# Reshaping a nanobody against an Mrr-like domain

The target is a bacterial restriction system protein Mrr-like N-terminal domain-containing protein.

Target sequence: MPIPDYQTLMLPLLRLAGDAQEHRFRDAVEQLAVEFGISDEERSAMLPSGTAPLFDNRVGWARTYLKQAALIESRKRGVFRITPTGAELLSKNPSPLLSHNLSLP

Starting nanobody: EVQLVESGGGVVQPGGSLRLSCAASGFTVSEQELYWYRQAAGIERELIASIGLQDDTYYVDSVKGRFTISRDNSENTMYLQMNSLRAEDTGLYYCAALWLVEDDQYLEAVKYWGQGTLVTVSS

Backbone model:
């Protein structure tokens, strides 16, 4: 199974935060890996630069775009949670999110 | 150390073309979101184009159809092809990259900037 791109991961990540609890980035990575059936071999695949695992990096970009779009927030270091705007988006059963549709800075 | 170095600016007549380059070191251009910004005299620096990790592109309306952002991974360089240049395109052009800083506890996005290259469009 191919490793999902970051745009594919954006909506599942937002849904994961939909319980309105605080979430740690590393916990979200592990939960998404289970959801998408990412094998141990796929988890170890690195960016061409060797600077980070590919899957982890893609979840990181998904989180970054969700935060830039104000769909999640981080009120204290190390955690994030869904915003009212993000929760409203989820209630409409949206199509997969695209980073450029979120009006980046 | 992360560095971005713009080049290719110059003086050109209206209707002319220029290609700007942004040579990167300390990171790989295919792994970051990359941007071109422009700053005209008396106004704030404005985003004009971006290219995402999957080569998805964005352009502001004022340059759409005239400018093309691209990257060449083998040269670790981003480009901005500027065609049909107009006087209002005059300004300092900056490249930027969005860098993710991760640790066990949080993720932070940091934008890194080049020094700028001057484009002057005049008759």
């Amino acid at each position: 199974m191919p490793i999902p791109d970051y745009q594919t991961l954006m909506l599942p990540l937002l849904r994961l935060a939909g319980d309105a609890q605080e979430h740690r980035f590393r916990d979200a990575v592990e939960q998404l890996a289970v959801e998408f059936g990412i094998s141990d071999e796929e988890r170890s695949a690195m960016l061409p630069s060797g600077t980070a695992p590919l899957f982890d990096n893609r979840v990181g970009w998904a989180r970054t775009y969700l935060k830039q779009a104000a769909l999640i927030e981080s009120r204290k270091r190390g955690v994030f949670r869904i915003t009212p705007t993000g929760a409203e988006l989820l209630s409409k059963n949206p199509s997969p999110l695209l980073s450029h549709n979120l009006s980046l800075p | 150390e992360v560095q971005l170095v713009e080049s290719g600016g110059g003086v050109v007549q209206p209707g002319g073309s220029l290609r700007l380059s942004c040579a990167a070191s300390g990171f790989t251009v295919s792994e970051q979101e990359l941007y071109w910004y422009r700053q005209a005299a008396g106004i704030e620096r404005e985003l004009i184009a971006s290219i995402g990790l999957q080569d998805d592109t964005y352009y502001v309306d004022s340059v759409k159809g005239r400018f093309t952002i691209s990257r060449d991974n083998s040269e670790n360089t981003m480009y901005l092809q500027m065609n049909s240049l107009r006087a209002e395109d005059t300004g300092l052009y900056y490249c930027a990259a969005l860098w993710l800083v991760e640790d066990d506890q949080y993720l932070e996005a940091v934008k890194y900037w080049g020094q700028g290259t001057l484009v002057t469009v005049s008759s």

All structures and binding effects described here are computed, not measured.

## CDR3 and CDR2 around the target's Trp61

The first step is Leu100Gln in the nanobody's CDR3 (numbering is sequential along each chain). The leucine rests on target helix residues Gly60, Trp61 and Thr64. On this prediction, Leu100Gln would bind more weakly than the parent, meaning the best design so far. No reliable pose emerges, but a polar amide probably suits this patch less well than a hydrocarbon.

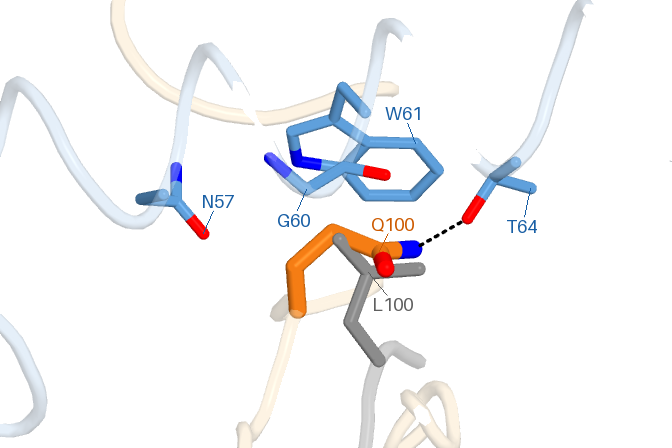
Leu100Gln, with the old side chain gray, the new one orange, and target residues Asn57, Gly60, Trp61 and Thr64 blue. The close-ups each come from a single predicted structure, whose polar contacts are dashed; only those that persist from model to model count as bonds in the text.

Next come Asp56Lys and Tyr106Phe. Asp56 in CDR2 hydrogen-bonds to target His100, while Tyr106 in CDR3 lies against target Arg77 and Gly78. Should the pair be adopted, the target is expected to be held more weakly. The variant cannot be placed with confidence, and either substitution could be responsible.

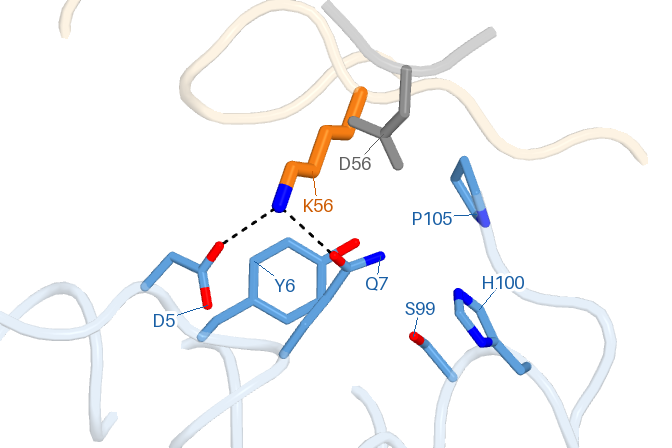
Asp56Lys near target Tyr6, Ser99 and His100.

Leu100Glu puts an acid where leucine meets target Gly60, Trp61 and Thr64. With it in place, predicted engagement is worse than the parent's. The pose is uncertain, though burying a charge against this helix is likely costly.

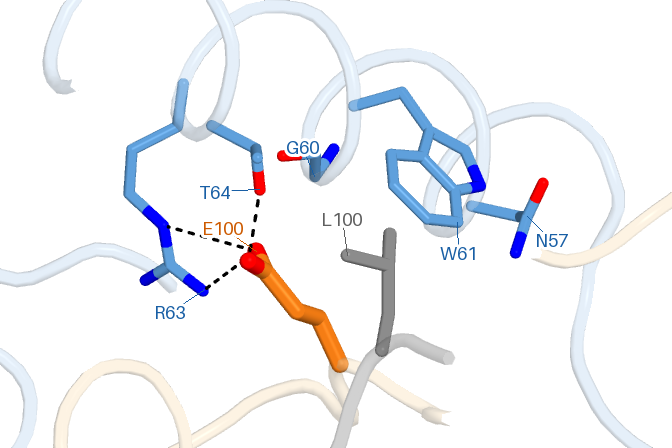
Leu100Glu beside target Gly60, Trp61, Arg63 and Thr64.

Leu53Tyr enlarges a CDR2 residue that sits against target Tyr6 and Trp61. Adding it should make binding weaker. There is no dependable structure to inspect, but the two target rings may leave little room for a third.

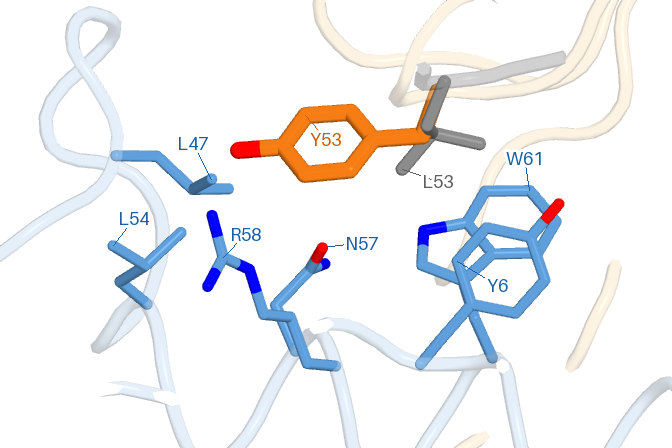
Leu53Tyr among target Tyr6, Asn57, Arg58 and Trp61.

Asp56Val removes the side chain bonded to target His100, and Gln105Ser shortens a CDR3 residue that grazes target Arg24 and Gly78. The modelled interaction keeps about the parent's strength, and the parent stays. Val56 makes little contact, but Ser105 gains a backbone hydrogen bond to target Arg26, and binder Glu108 pairs with target Arg77. These gains may offset the lost bond and reduced helix packing by binder Leu100 and Leu107.

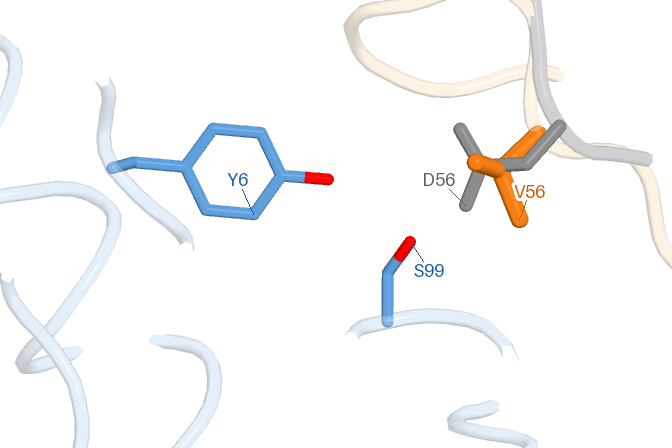
Asp56Val near target Tyr6 and Ser99, with the parent laid onto the new pose.

Gln54Met and Leu100Asn replace a CDR2 hydrogen-bond partner of target Asp5 and the leucine on target Gly60, Trp61 and Thr64. By computation, this nanobody plausibly binds worse. It has no trustworthy pose. Another polar residue at binder position 100 fits the earlier pattern, although Met54 may contribute.

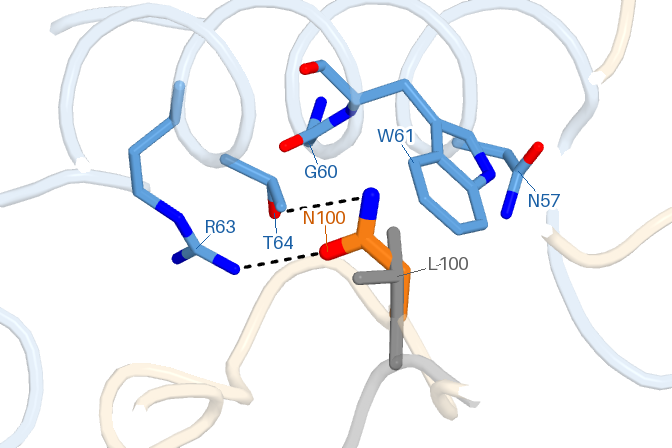
Leu100Asn facing target Asn57, Gly60, Trp61 and Thr64.

## CDR1 and CDR2, from the helix to the target's N-terminus

Glu33Pro changes a CDR1 residue that leans on target Trp61 and Tyr65 and hydrogen-bonds to the latter. On this prediction, it would make binding stronger, and it joins the parent. Pro33 retains only the Trp61 contact. Binder Gln54, Leu98 and Lys111 gain contacts with target Gln7, Leu104 and Pro105 respectively, while binder Leu100 leaves target Thr64. A compact, uncharged ring probably suits the tryptophan better than a carboxylate does.

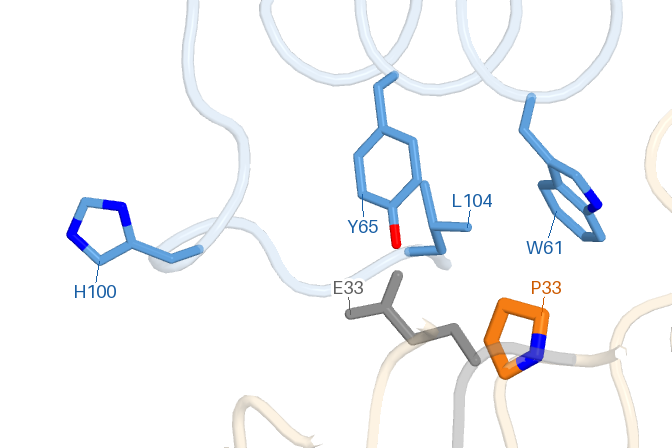
Glu33Pro with target Trp61, Tyr65, His100 and Leu104.

Gln54Lys adds a positive charge where glutamine now rests on target Tyr6 and Gln7. With this substitution, the target is predicted to be held more tightly, so it is carried forward. Lys54 keeps both contacts and adds a salt bridge to target Asp5, the likely source of the gain. Binder Glu102 also reaches target Arg26.

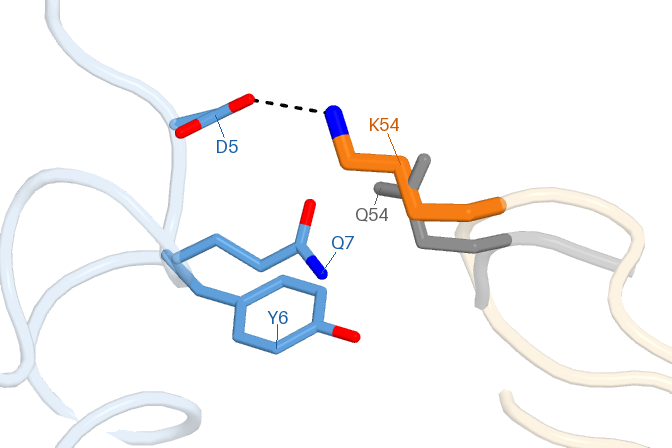
Gln54Lys beside target Asp5, Tyr6 and Gln7.

## The target's Ser49 and Arg77 loops

Glu31Lys and Asp103Asn replace two acids. Glu31 in CDR1 touches target Leu47 and hydrogen-bonds to the backbone and side chain of target Ser49, while Asp103 in CDR3 forms a salt bridge with target Arg77. With both in place, computed engagement is far worse than the parent's. No pose is convincing, and disruption at either loop could explain the drop.

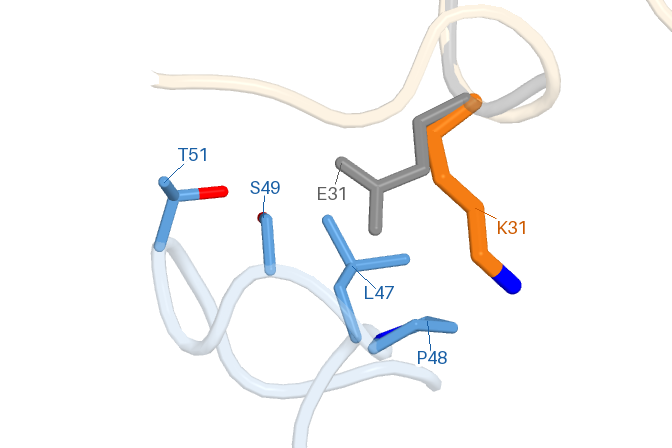
Glu31Lys laid onto the parent's pose, near target Leu47, Pro48 and Ser49.

Glu31Asn shortens the residue bonded to target Ser49, and Tyr106Pro replaces the ring lying on target Arg77. Adding them should make binding much weaker in the prediction. The structure is unresolved, but asparagine may fall short of the serine, and proline may distort CDR3.

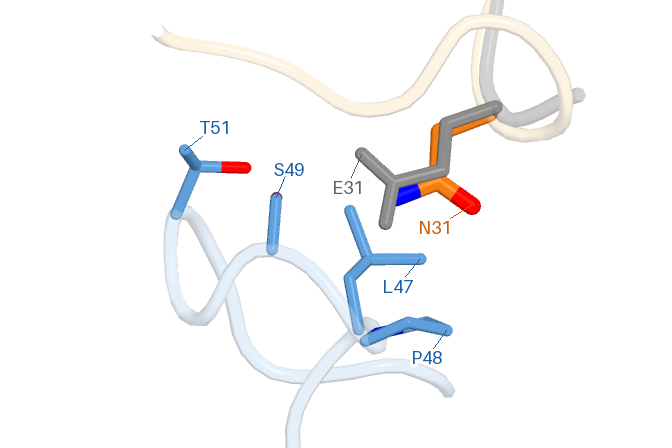
Glu31Asn laid onto the parent's pose, near target Leu47, Ser49 and Thr51.

Glu31Phe comes with Leu100Met, changing the partner of target Ser49 and a leucine that in this parent touches target Gly60, Trp61 and Thr64. The modelled interaction loses a great deal of strength. The pose shifts: Phe31 merely brushes target Trp61, Met100 misses target Thr64, and contacts with target Leu104 and Thr51 are lost. New CDR3 contacts apparently cannot make up for these losses and the missing Ser49 bonds.

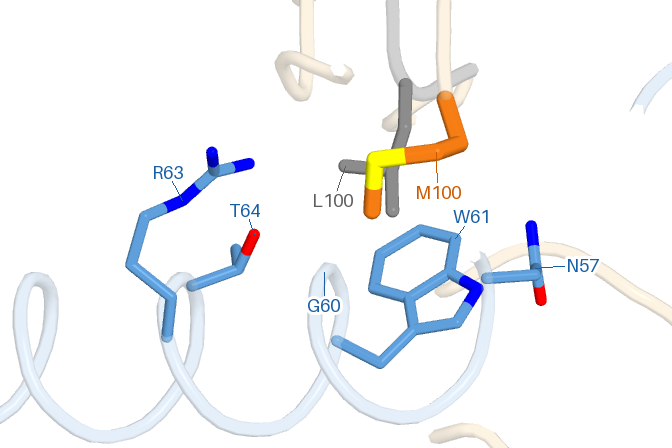
Leu100Met against target Gly60, Trp61 and Thr64.

Tyr106Ser alone removes the ring resting on target Arg77. The computed result is a nanobody that plausibly binds worse. Ser106 only skims target Gly78, suggesting that packing has been given up with nothing to replace it.

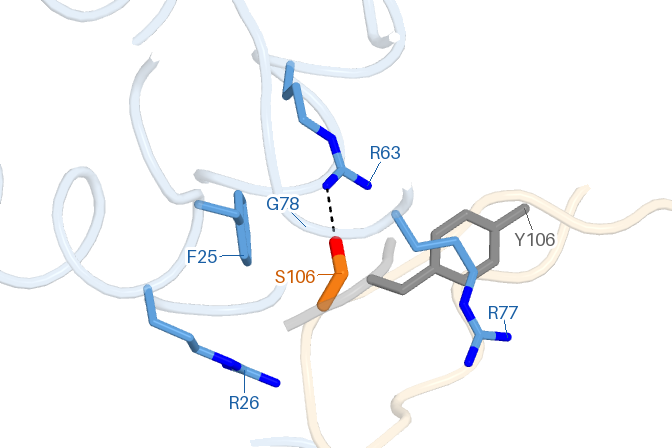
Tyr106Ser among target Phe25, Arg77 and Gly78.

Glu31Leu replaces the hydrogen-bond partner of target Ser49, while Leu98Phe enlarges a CDR3 residue touching target Trp61 and Leu104. On this prediction, the pair would make binding far weaker. No reliable pose results. Leucine's side chain cannot hydrogen-bond, and phenylalanine may crowd its neighbours.

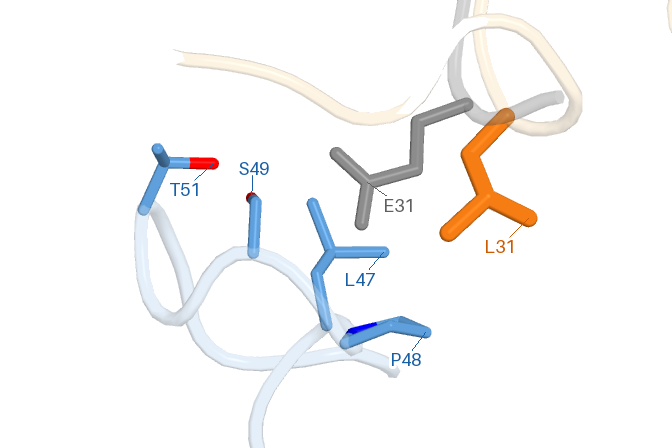
Glu31Leu laid onto the parent's pose, beside target Leu47, Pro48 and Ser49.

Lys54Pro and Tyr106Phe alter the lysine paired with target Asp5 and the tyrosine on target Arg77. Should they be adopted, the target is expected to be held much more weakly. The placement is uncertain, but proline cannot form the salt bridge and may strain CDR2. The effect of losing the tyrosine hydroxyl cannot be separated out.

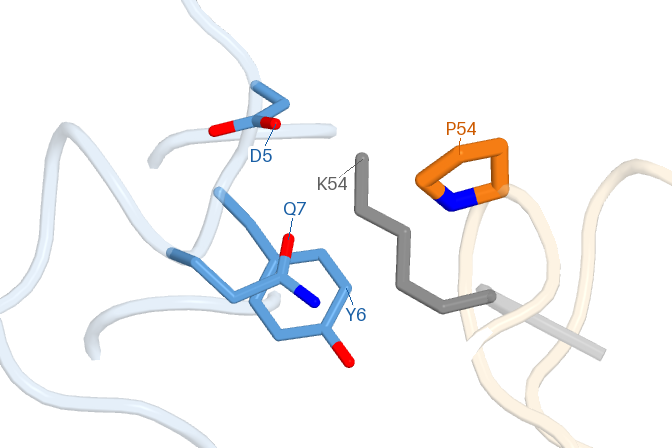
Lys54Pro next to target Asp5, Tyr6 and Gln7.

## Along CDR3 and its neighbouring loops

Gln32Asn trims a CDR1 residue that grazes target Trp61, and Trp99Ile replaces a CDR3 ring lying on target Thr51. With both in place, predicted engagement is better than the parent's, and both are kept. Each new residue only brushes target Trp61. Binder Ala109 gains packing on target Thr64, while some contacts with target Leu104 and Phe25 drop away. These contacts do not readily explain the improvement.

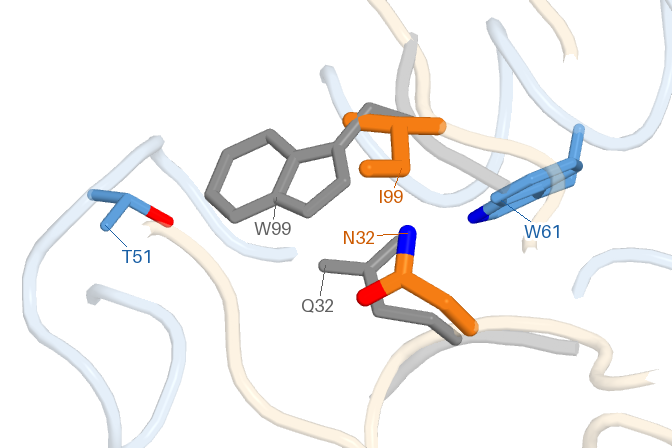
Trp99Ile and Gln32Asn with target Thr51 and Trp61.

Gln105Gly and Tyr106Thr change adjacent residues. In this parent, the glutamine lightly touches target Arg26, and the tyrosine hydrogen-bonds to target Arg77 while lying against it and Gly78. Adding the pair should tighten predicted binding, and the variant becomes the parent. Gly105 makes a backbone hydrogen bond to target Arg26, and Thr106 settles on target Phe25 and Gly78. Binder Leu100 and Leu107 reach target Asn57 and Asp56 respectively, though binder Lys54 leaves target Tyr6 and binder Glu102 loses a salt bridge to target Arg26. Together, the smaller residues may let the loop sit closer.

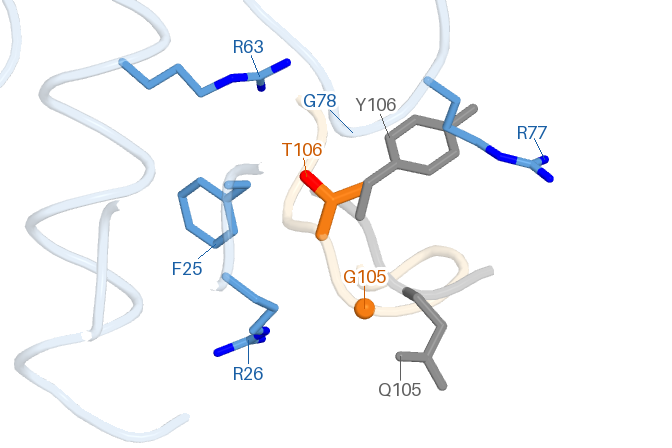
Tyr106Thr and Gln105Gly among target Phe25, Arg26, Arg77 and Gly78.

Lys54Met and Ile99Gln replace the lysine bridging to target Asp5 and an isoleucine just within reach of target Trp61. The modelled interaction loses strength against the parent. Met54 lies on target Tyr6 and Gln7, Gln99 remains marginal, and binder Gly105 and Ala109 lose their holds on target Arg26 and Thr64. The missing charge pair is a likely cause, consistent with Gln54Lys.

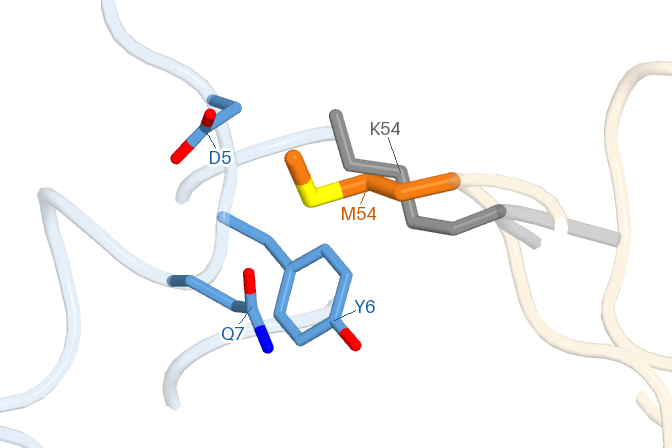
Lys54Met beside target Asp5, Tyr6 and Gln7.

Asp104Ser and Glu108Arg change two CDR3 acids, the first salt-bridged to target Arg77 and the second to target Arg63 and Lys67. By computation, this variant plausibly binds worse. Ser104 still touches target Arg77, but Arg108 scarcely meets target Arg63, and neither forms a salt bridge. This basic surface probably prefers acidic partners.

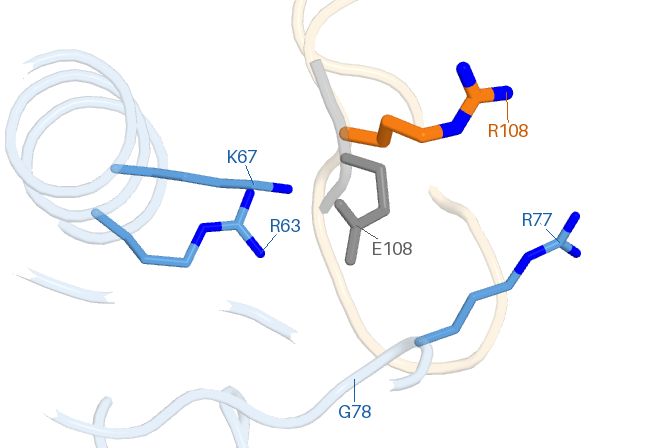
Glu108Arg near target Arg63, Lys67 and Arg77.

Tyr35Met is paired with Leu100Val. In the current parent, Tyr35 of CDR1 rests on target Leu104 and Pro105 and hydrogen-bonds to the Leu104 backbone, while the binder's Leu100 covers target Asn57, Gly60 and Trp61. On this prediction, the pair would make binding far weaker. Met35 only grazes target Ser103, and Val100 no longer reaches target Asn57. Both losses may matter.

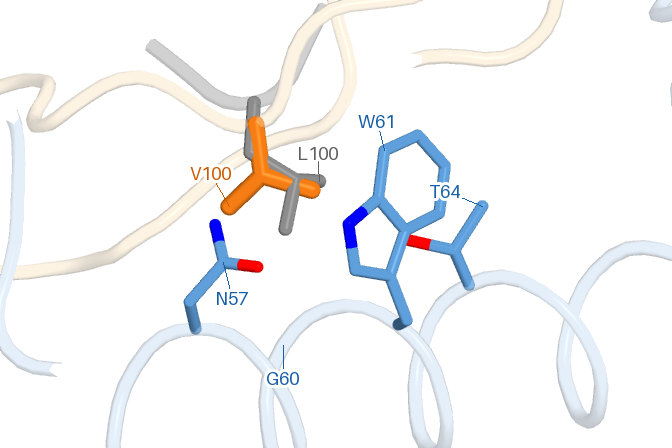
Leu100Val facing target Asn57, Gly60, Trp61 and Thr64.

## The whole interface

The best design in the series carries Gln32Asn, Glu33Pro, Gln54Lys, Trp99Ile, Gln105Gly and Tyr106Thr. It is predicted to bind far better than the starting nanobody, with a confidently modelled interface.

Final sequence: EVQLVESGGGVVQPGGSLRLSCAASGFTVSENPLYWYRQAAGIERELIASIGLKDDTYYVDSVKGRFTISRDNSENTMYLQMNSLRAEDTGLYYCAALILVEDDGTLEAVKYWGQGTLVTVSS

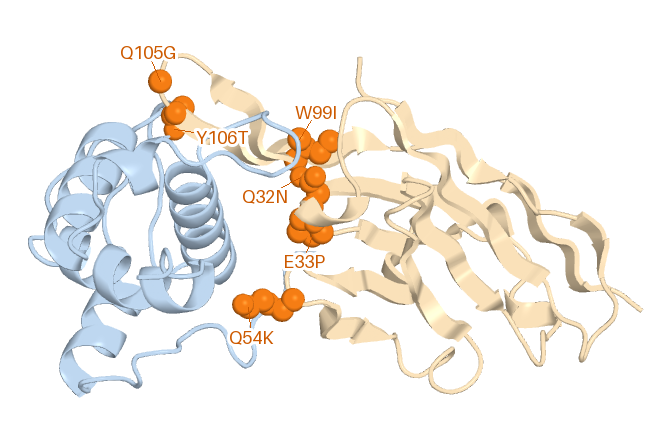
The final complex, with the target pale blue, the nanobody pale orange and the side chains that differ from the start as orange spheres.

The predictions favor a nonpolar core around target Trp61, built from binder Pro33, Leu53, Leu98 and Leu100. Proline outperforms glutamate at position 33, while glutamine or glutamate at 100 and the bulkier tyrosine at 53 each do worse on their own.

Around that core, they favor complementary charges: binder Lys54 for target Asp5, binder Asp103 and Asp104 for target Arg77, and binder Glu108 for target Arg63 and Lys67. Only the lysine's benefit is isolated by a single substitution.

They also favor keeping binder Glu31 bonded to target Ser49 and binder Tyr35 bonded to the backbone of target Leu104. Every variant that replaces either is predicted to bind far worse, though each carries a second change. At binder positions 105 and 106, glycine and threonine do well as a pair, bonding to target Arg26 and resting on target Phe25 and Gly78, whereas serine alone at 106 gives up packing.

On this computed evidence, the things to avoid are polar or oversized side chains in the core, lost or reversed charges at the rim, and trimming a well-packed side chain without a new contact to take its place.